The binder covered a surface of the target with two kinds of terrain. One was a helix, acidic at its beginning and more hydrophobic further along. The other was a neighbouring stretch of loop and strand, which offered a tyrosine, a leucine and exposed backbone. The target was a metal-dependent transcriptional regulator from Eggerthella, possibly a single domain of it, and the binder was a nanobody of 124 residues.

Target sequence: MTLSESREDYLENLLILETRSGGFVRQVDMASRMGFSKASISKAMSSLSAEGYVEFRPRGLVRLSNGGTQNR

Starting nanobody: QVQLQESGGGLVQAGGSLRLSCAASGRTSSIYLMGWFRQAPGKEREFVAAIRWSSGKTYDADSVKGRFAISRDNAKNTVYLQMNSLKPEDTAVYYCAALTLERSGGRPLFKRYWGQGTQVTVSS

Numbering runs sequentially along each chain, with no antibody scheme, and residues belong to the binder unless marked as the target's. At the outset, the CDR1 and CDR2 loops faced the target's acidic Glu8, Asp9 and Glu12, framework residues lay against its Ile16 and Thr19, and CDR3 reached its Tyr53, Leu64 and Gly67.

Structures and binding changes alike were computed rather than measured, and reflect a prediction model's assessment of each interface. Each step made one swap in the parent, the best design up to that point.

## Step 1: L109A

The predicted interface for L109A was about as good as the parent's. In CDR3, Leu109 had rested against target Gly67, whereas alanine only grazed the target's Ser65 and Gly67. The leucine's bulk therefore seemed to contribute little. The parent was kept.

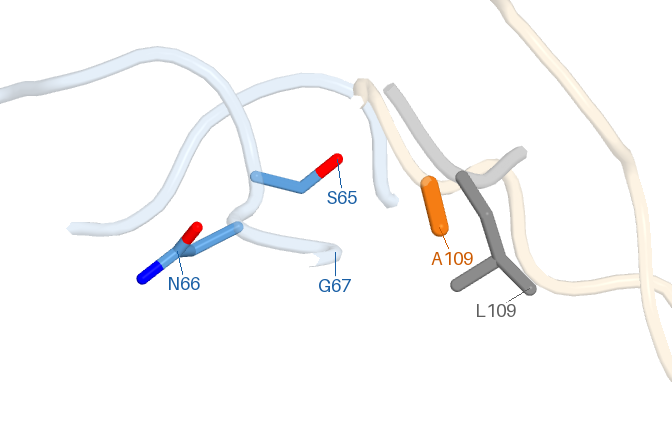
L109A beside target Ser65, Asn66 and Gly67, with the old side chain in gray, the new one in orange and target residues in blue. Dashes in these pictures mark polar contacts in a single prediction; the text counts only contacts that most of the models share.

## Step 2: L99F

L99F was expected to leave the binder about as potent as the parent. Leu99, in CDR3, had touched both Leu15 and Leu64 of the target, while phenylalanine reached only the first. Tyr32 gained contact with target Leu15, perhaps offsetting losses that included Arg112's hydrogen bond to the backbone of target Leu64. The swap was not adopted.

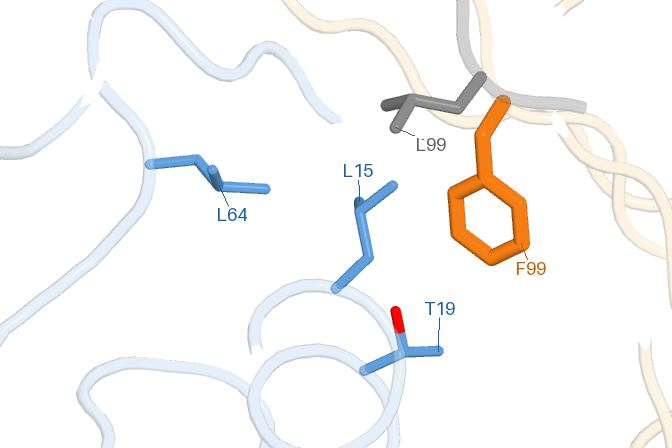
L99F with target Leu15, Thr19 and Leu64.

## Step 3: Y32F

The bottom line on Y32F was improved predicted binding. Tyr32, in CDR1, had lain against the target's Leu3, Glu8 and Glu12. Phenylalanine kept target Glu8 and exchanged the others for target Leu11. Removing the hydroxyl may have let the ring settle into a more hydrophobic spot without burying a polar group. This variant became the parent.

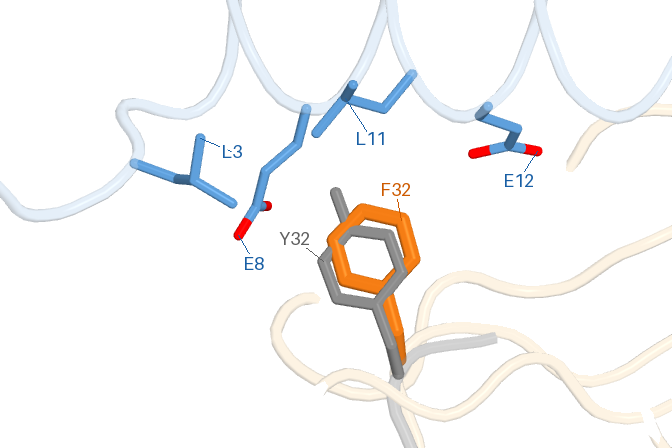
Y32F among target Leu3, Glu8, Leu11 and Glu12.

## Step 4: P108Q

With P108Q built in, the target was predicted to find the binder an essentially unchanged partner. Like proline, glutamine at this CDR3 position sat against the target's Gly52 and Tyr53 and made a backbone hydrogen bond to its Ser65. Those contacts apparently did not need proline's rigid ring. The parent stayed.

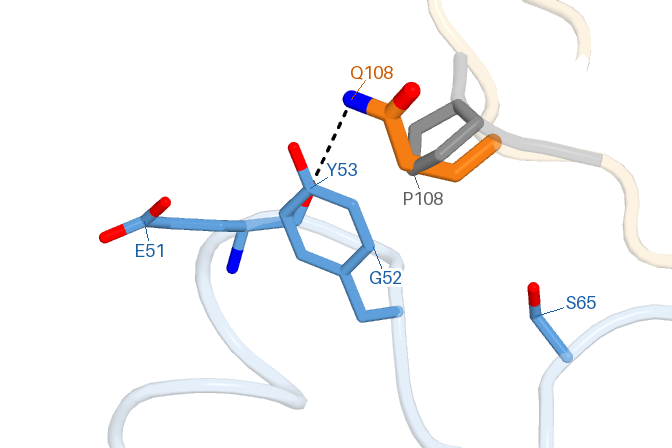
P108Q near target Gly52, Tyr53 and Ser65.

## Step 5: R52Q

Per the model, binding after R52Q moved neither clearly up nor down. Arg52, in CDR2, had formed salt bridges with the target's Glu8, Asp9 and Glu12, and glutamine instead hydrogen-bonded to both glutamates. A neutral donor seemed to serve this acidic patch about as well as a positive charge. Arginine was retained.

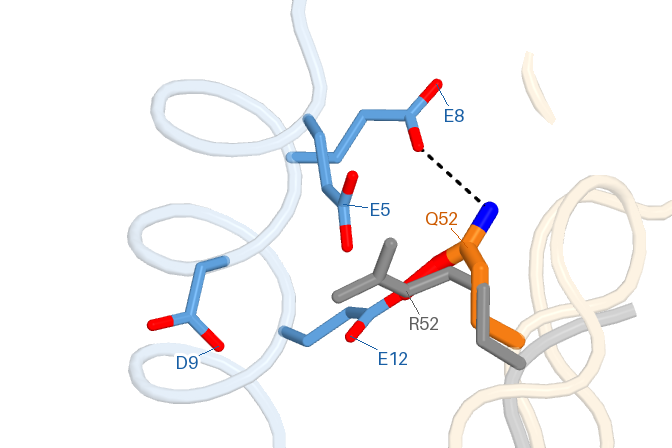
R52Q facing target Glu5, Glu8, Asp9 and Glu12.

## Step 6: F110R

The computed interface for F110R was far worse than the parent's. Phe110, in CDR3, had nestled among the target's Leu11, Tyr53, Leu64 and Ser65, with its backbone bonded to that of target Gly67. The variant could not be placed reliably, so its contacts were unknown. Losing an aromatic ring and bringing a charge to a largely hydrophobic site probably both hurt. The swap was dropped.

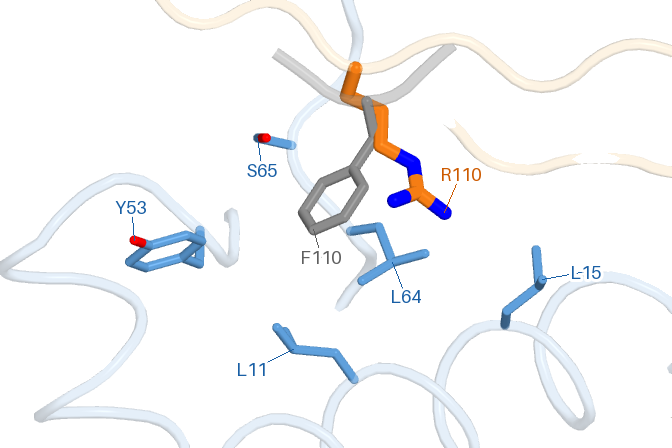
F110R, laid onto the earlier design's pose, with target Leu11, Leu15, Tyr53 and Leu64.

## Step 7: F110N

F110N was predicted to make the binder less potent than the parent. Again no trustworthy arrangement of the complex emerged. Asparagine is uncharged, so charge could not be the only problem at this position. A short polar side chain probably could not replace the ring against the target's Leu11, Tyr53 and Leu64. Phe110 stayed.

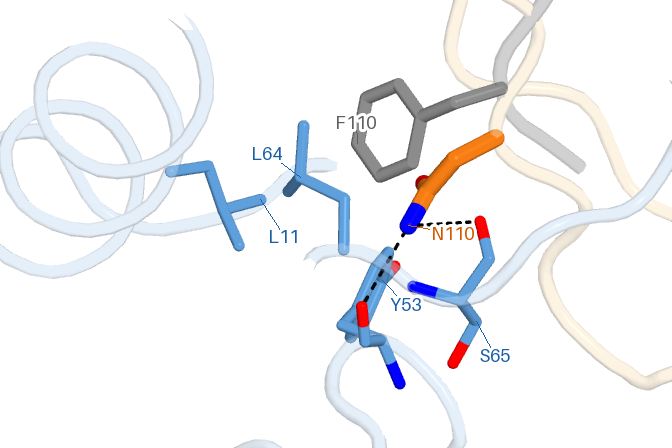
F110N with target Leu11, Tyr53, Leu64 and Ser65.

## Step 8: A50Q

For A50Q, the verdict was essentially unaffected binding in the model. Ala50, in CDR2, had scarcely reached target Glu12, whereas glutamine hydrogen-bonded to it and also met target Ile16. Losses elsewhere may have cancelled the gain, among them Tyr59's hydrogen bond to the same glutamate and Arg112's salt bridge with target Glu18. The parent was kept.

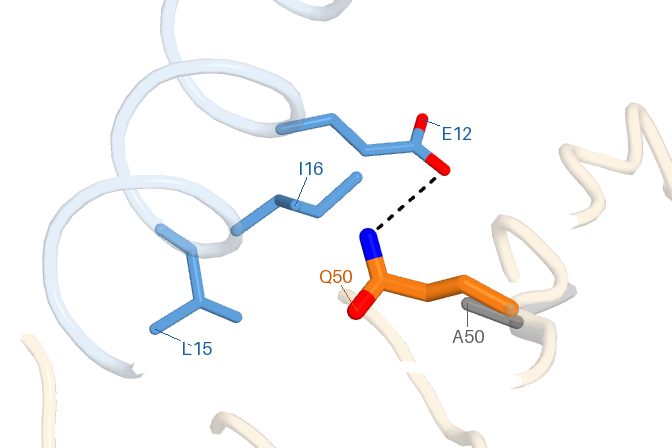
A50Q beside target Glu12, Leu15 and Ile16.

## Step 9: F110G

Given F110G, the target was expected to find the binder a looser partner. The binder's placement was too uncertain to read contacts from. Glycine leaves nothing to fill the space between the target's Leu11, Tyr53 and Leu64, so the missing ring was the simplest explanation shared with arginine and asparagine. The swap was discarded.

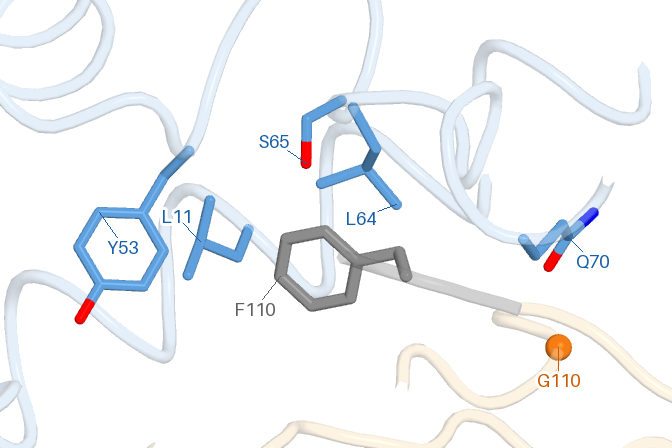
F110G, laid onto the earlier design's pose, with target Leu11, Tyr53 and Leu64.

## Step 10: L99M

Modelled binding after L99M moved downward from the parent's. Methionine kept target Leu15 and lost target Leu64, but phenylalanine had done the same without penalty. Here Phe32 also came away from the target's Glu8 and Leu11, so the flexible methionine may have unsettled neighbouring packing. Leu99 remained.

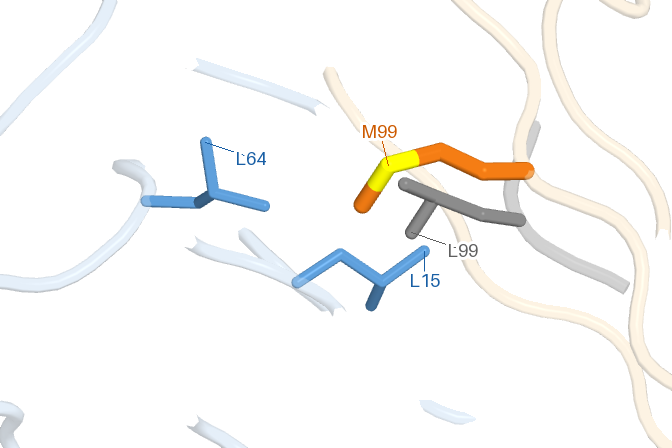
L99M with target Leu15 and Leu64.

## Step 11: K111S

The predicted interface for K111S was better than the parent's. Lys111, in CDR3, had leaned on target Gln70, while serine hydrogen-bonded to the backbone of target Gly67. Elsewhere, Leu33 gained contact with target Leu15. A compact polar residue plausibly fitted this close approach of the chains better than a long, mobile lysine. K111S joined Y32F in the parent.

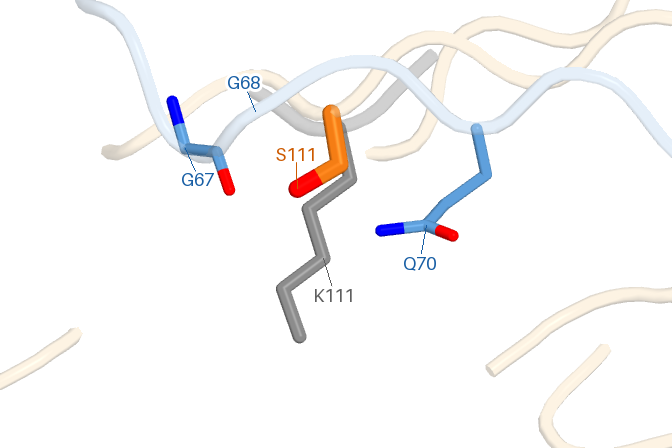
K111S next to target Gly67, Gly68 and Gln70.

## Step 12: R112Q

R112Q was predicted to render the binder far less potent than the parent. Arg112, in CDR3, had made a salt bridge with target Glu18 and hydrogen bonds to the target's Asn66 and Leu64 backbone. It had also touched target Thr69 and paired its backbone with the target's Gly68 and Gln70.

Glutamine merely rested on target Leu15, and Ser111 lost its hydrogen bond too. Since the salt bridge had vanished in A50Q with no net cost, the loss of the wider network was the likelier cause. Arg112 was kept.

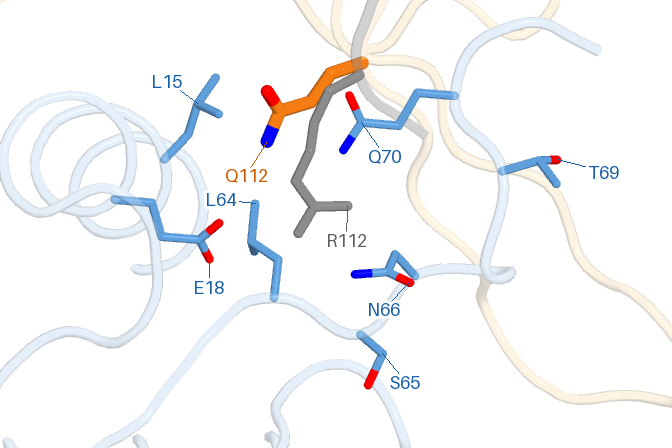
R112Q among target Leu15, Glu18, Leu64, Asn66, Thr69 and Gln70.

## Step 13: Y59N

The upshot of Y59N was greatly improved predicted binding. In the parent, Tyr59 of CDR2 had pressed against the target's Glu12 and Ile16 without a hydrogen bond. Asparagine formed one with that glutamate, and Arg52 gained one to the backbone of target Glu8. A small amide probably suited the carboxylate better than a bulky ring did. Y59N was carried forward with Y32F and K111S.

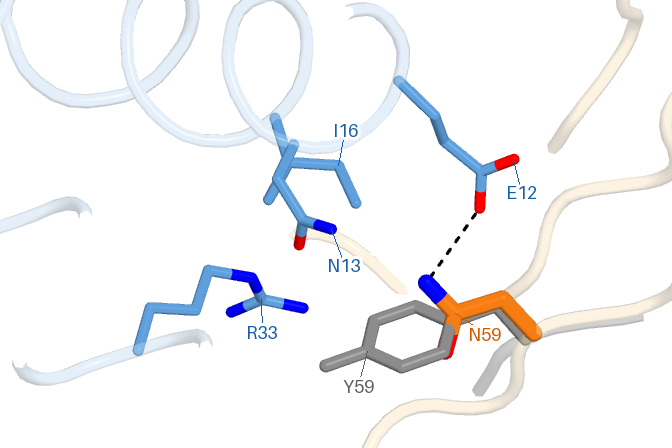
Y59N with target Glu12, Asn13, Ile16 and Arg33.

## Step 14: Y113F

With Y113F in place, the target was expected to find the binder much the same partner. Either ring at this CDR3 position lay against target Gln70, suggesting that the hydroxyl mattered little here, unlike at position 32. The parent stood.

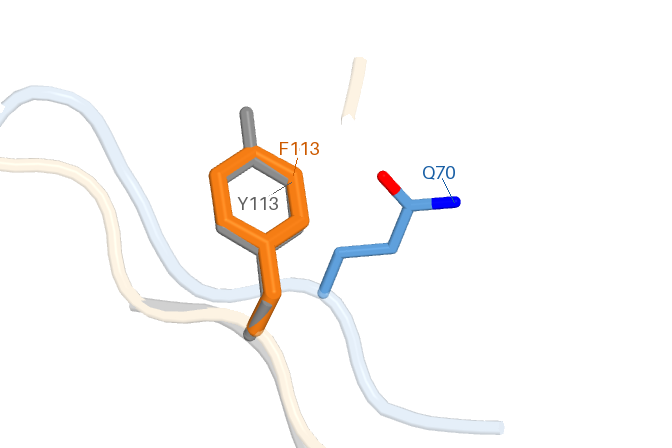
Y113F beside target Gln70.

## Step 15: S111G

According to the model, binding after S111G moved sharply downward. Serine's hydrogen bond disappeared, and glycine only brushed the target's Gly67, Gly68 and Thr69. Contacts shifted further away as well, with Arg45 leaving target Thr19 and Leu99 leaving target Leu64. Glycine's flexibility may have loosened the backbone between Phe110 and Arg112. Serine was retained.

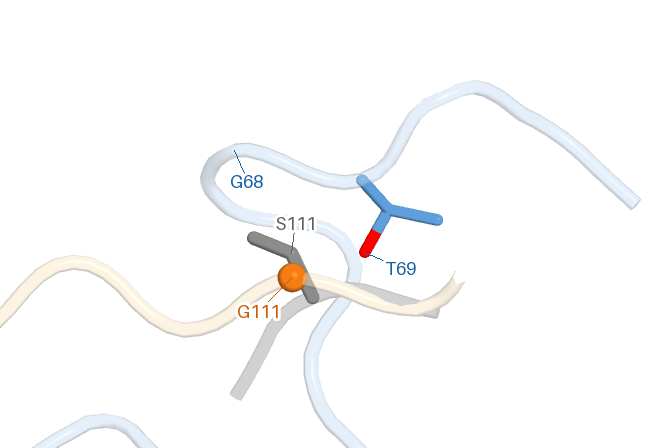
S111G, with the old binder laid onto the new pose, near target Gly68 and Thr69.

## Step 16: L109I

The modelled interface for L109I was roughly equal to the parent's. Leucine had touched target Ser65, whereas isoleucine touched target Gly67, and Phe110 picked up the vacated contact. Ser111 lost its hydrogen bond and Arg112 lost some of its own, which suggested that the missing serine bond alone did not explain S111G. The swap was not taken up.

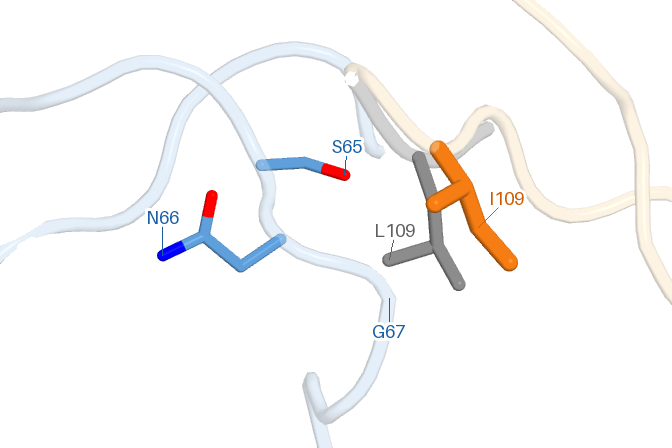
L109I alongside target Ser65, Asn66 and Gly67.

## Step 17: N59W

N59W was expected to make the binder far less potent than the parent. Tryptophan lay against target Glu12 without asparagine's hydrogen bond. Nearby, Arg52 lost its packing against target Asp9, and Lys57 parted from target Glu5. As with tyrosine, a large ring seemed a poor match for this acidic spot. Asn59 stayed.

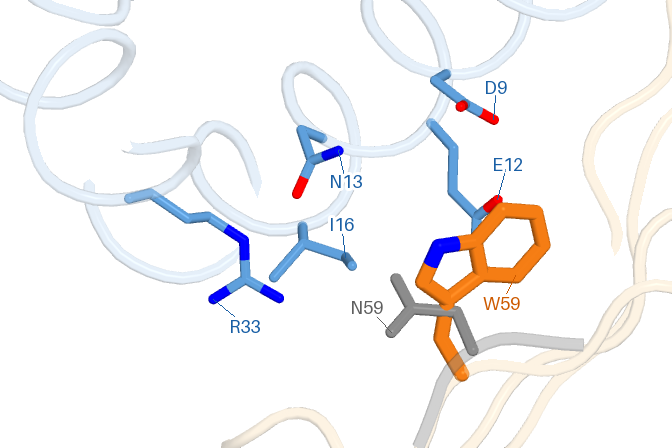
N59W with target Asp9, Glu12, Asn13 and Ile16.

## Step 18: R103W

The bottom line on R103W was little change in predicted binding. Arg103, in CDR3, had hydrogen-bonded to target Tyr53, while tryptophan packed against that residue and target Met1. The added packing apparently made up for the lost polar contact. The parent was kept.

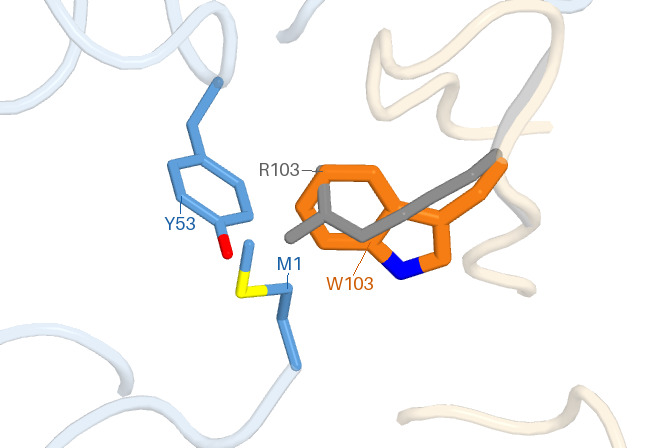
R103W near target Met1 and Tyr53.

## Step 19: K57L

With K57L introduced, the target was predicted to find the binder about as tight a partner as before. Lys57, in CDR2, had formed salt bridges with the target's Glu5 and Asp9, and leucine kept only the packing against the glutamate. These bridges may have added little, as is common when water competes for the charges. The swap was not adopted.

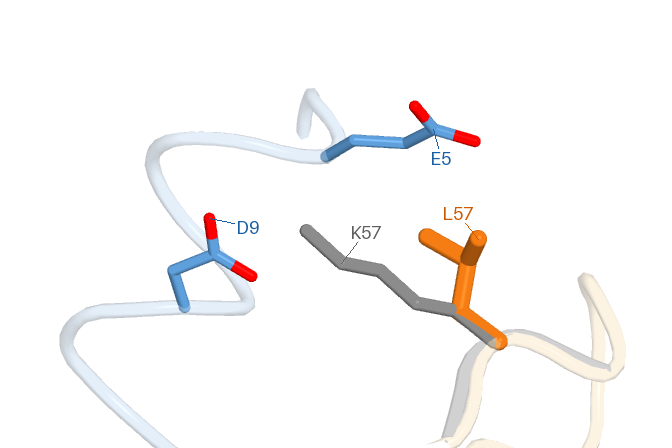
K57L facing target Glu5 and Asp9.

## The resulting design

The best design carried Y32F, Y59N and K111S. Its predicted binding was far better than the starting nanobody's, and its interface was modelled with confidence.

Final nanobody: QVQLQESGGGLVQAGGSLRLSCAASGRTSSIFLMGWFRQAPGKEREFVAAIRWSSGKTNDADSVKGRFAISRDNAKNTVYLQMNSLKPEDTAVYYCAALTLERSGGRPLFSRYWGQGTQVTVSS

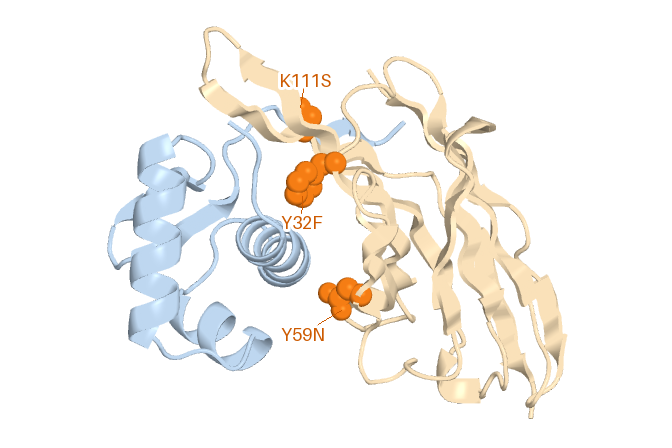
The whole final complex, with the target in pale blue, the binder in pale orange and side chains that differ from the start as orange spheres.

## What this target wants

In CDR3, the predictions favored phenylalanine at 110, against the target's Leu11, Tyr53 and Leu64, and arginine at 112, reaching the target's Glu18 and its backbone from Leu64 to Gln70. Between them, a small polar serine did best. Along the target's helix, they favored a ring without a hydroxyl at 32, beside target Leu11, and a small hydrogen-bonding amide at 59, facing target Glu12. Position 99 accepted leucine or phenylalanine against target Leu15.

Positions 50, 52, 57, 103, 108, 109 and 113 tolerated the swaps tried. Even opposite the acidic patch, the charge of either Arg52 or Lys57 could be removed without a clear predicted cost. The framework contacts with the target's Ile16 and Thr19 were never tested directly.

The predictions argued against a charged, small polar or absent side chain at 110, glycine at 111, glutamine at 112, methionine at 99 and a bulky aromatic ring at 59.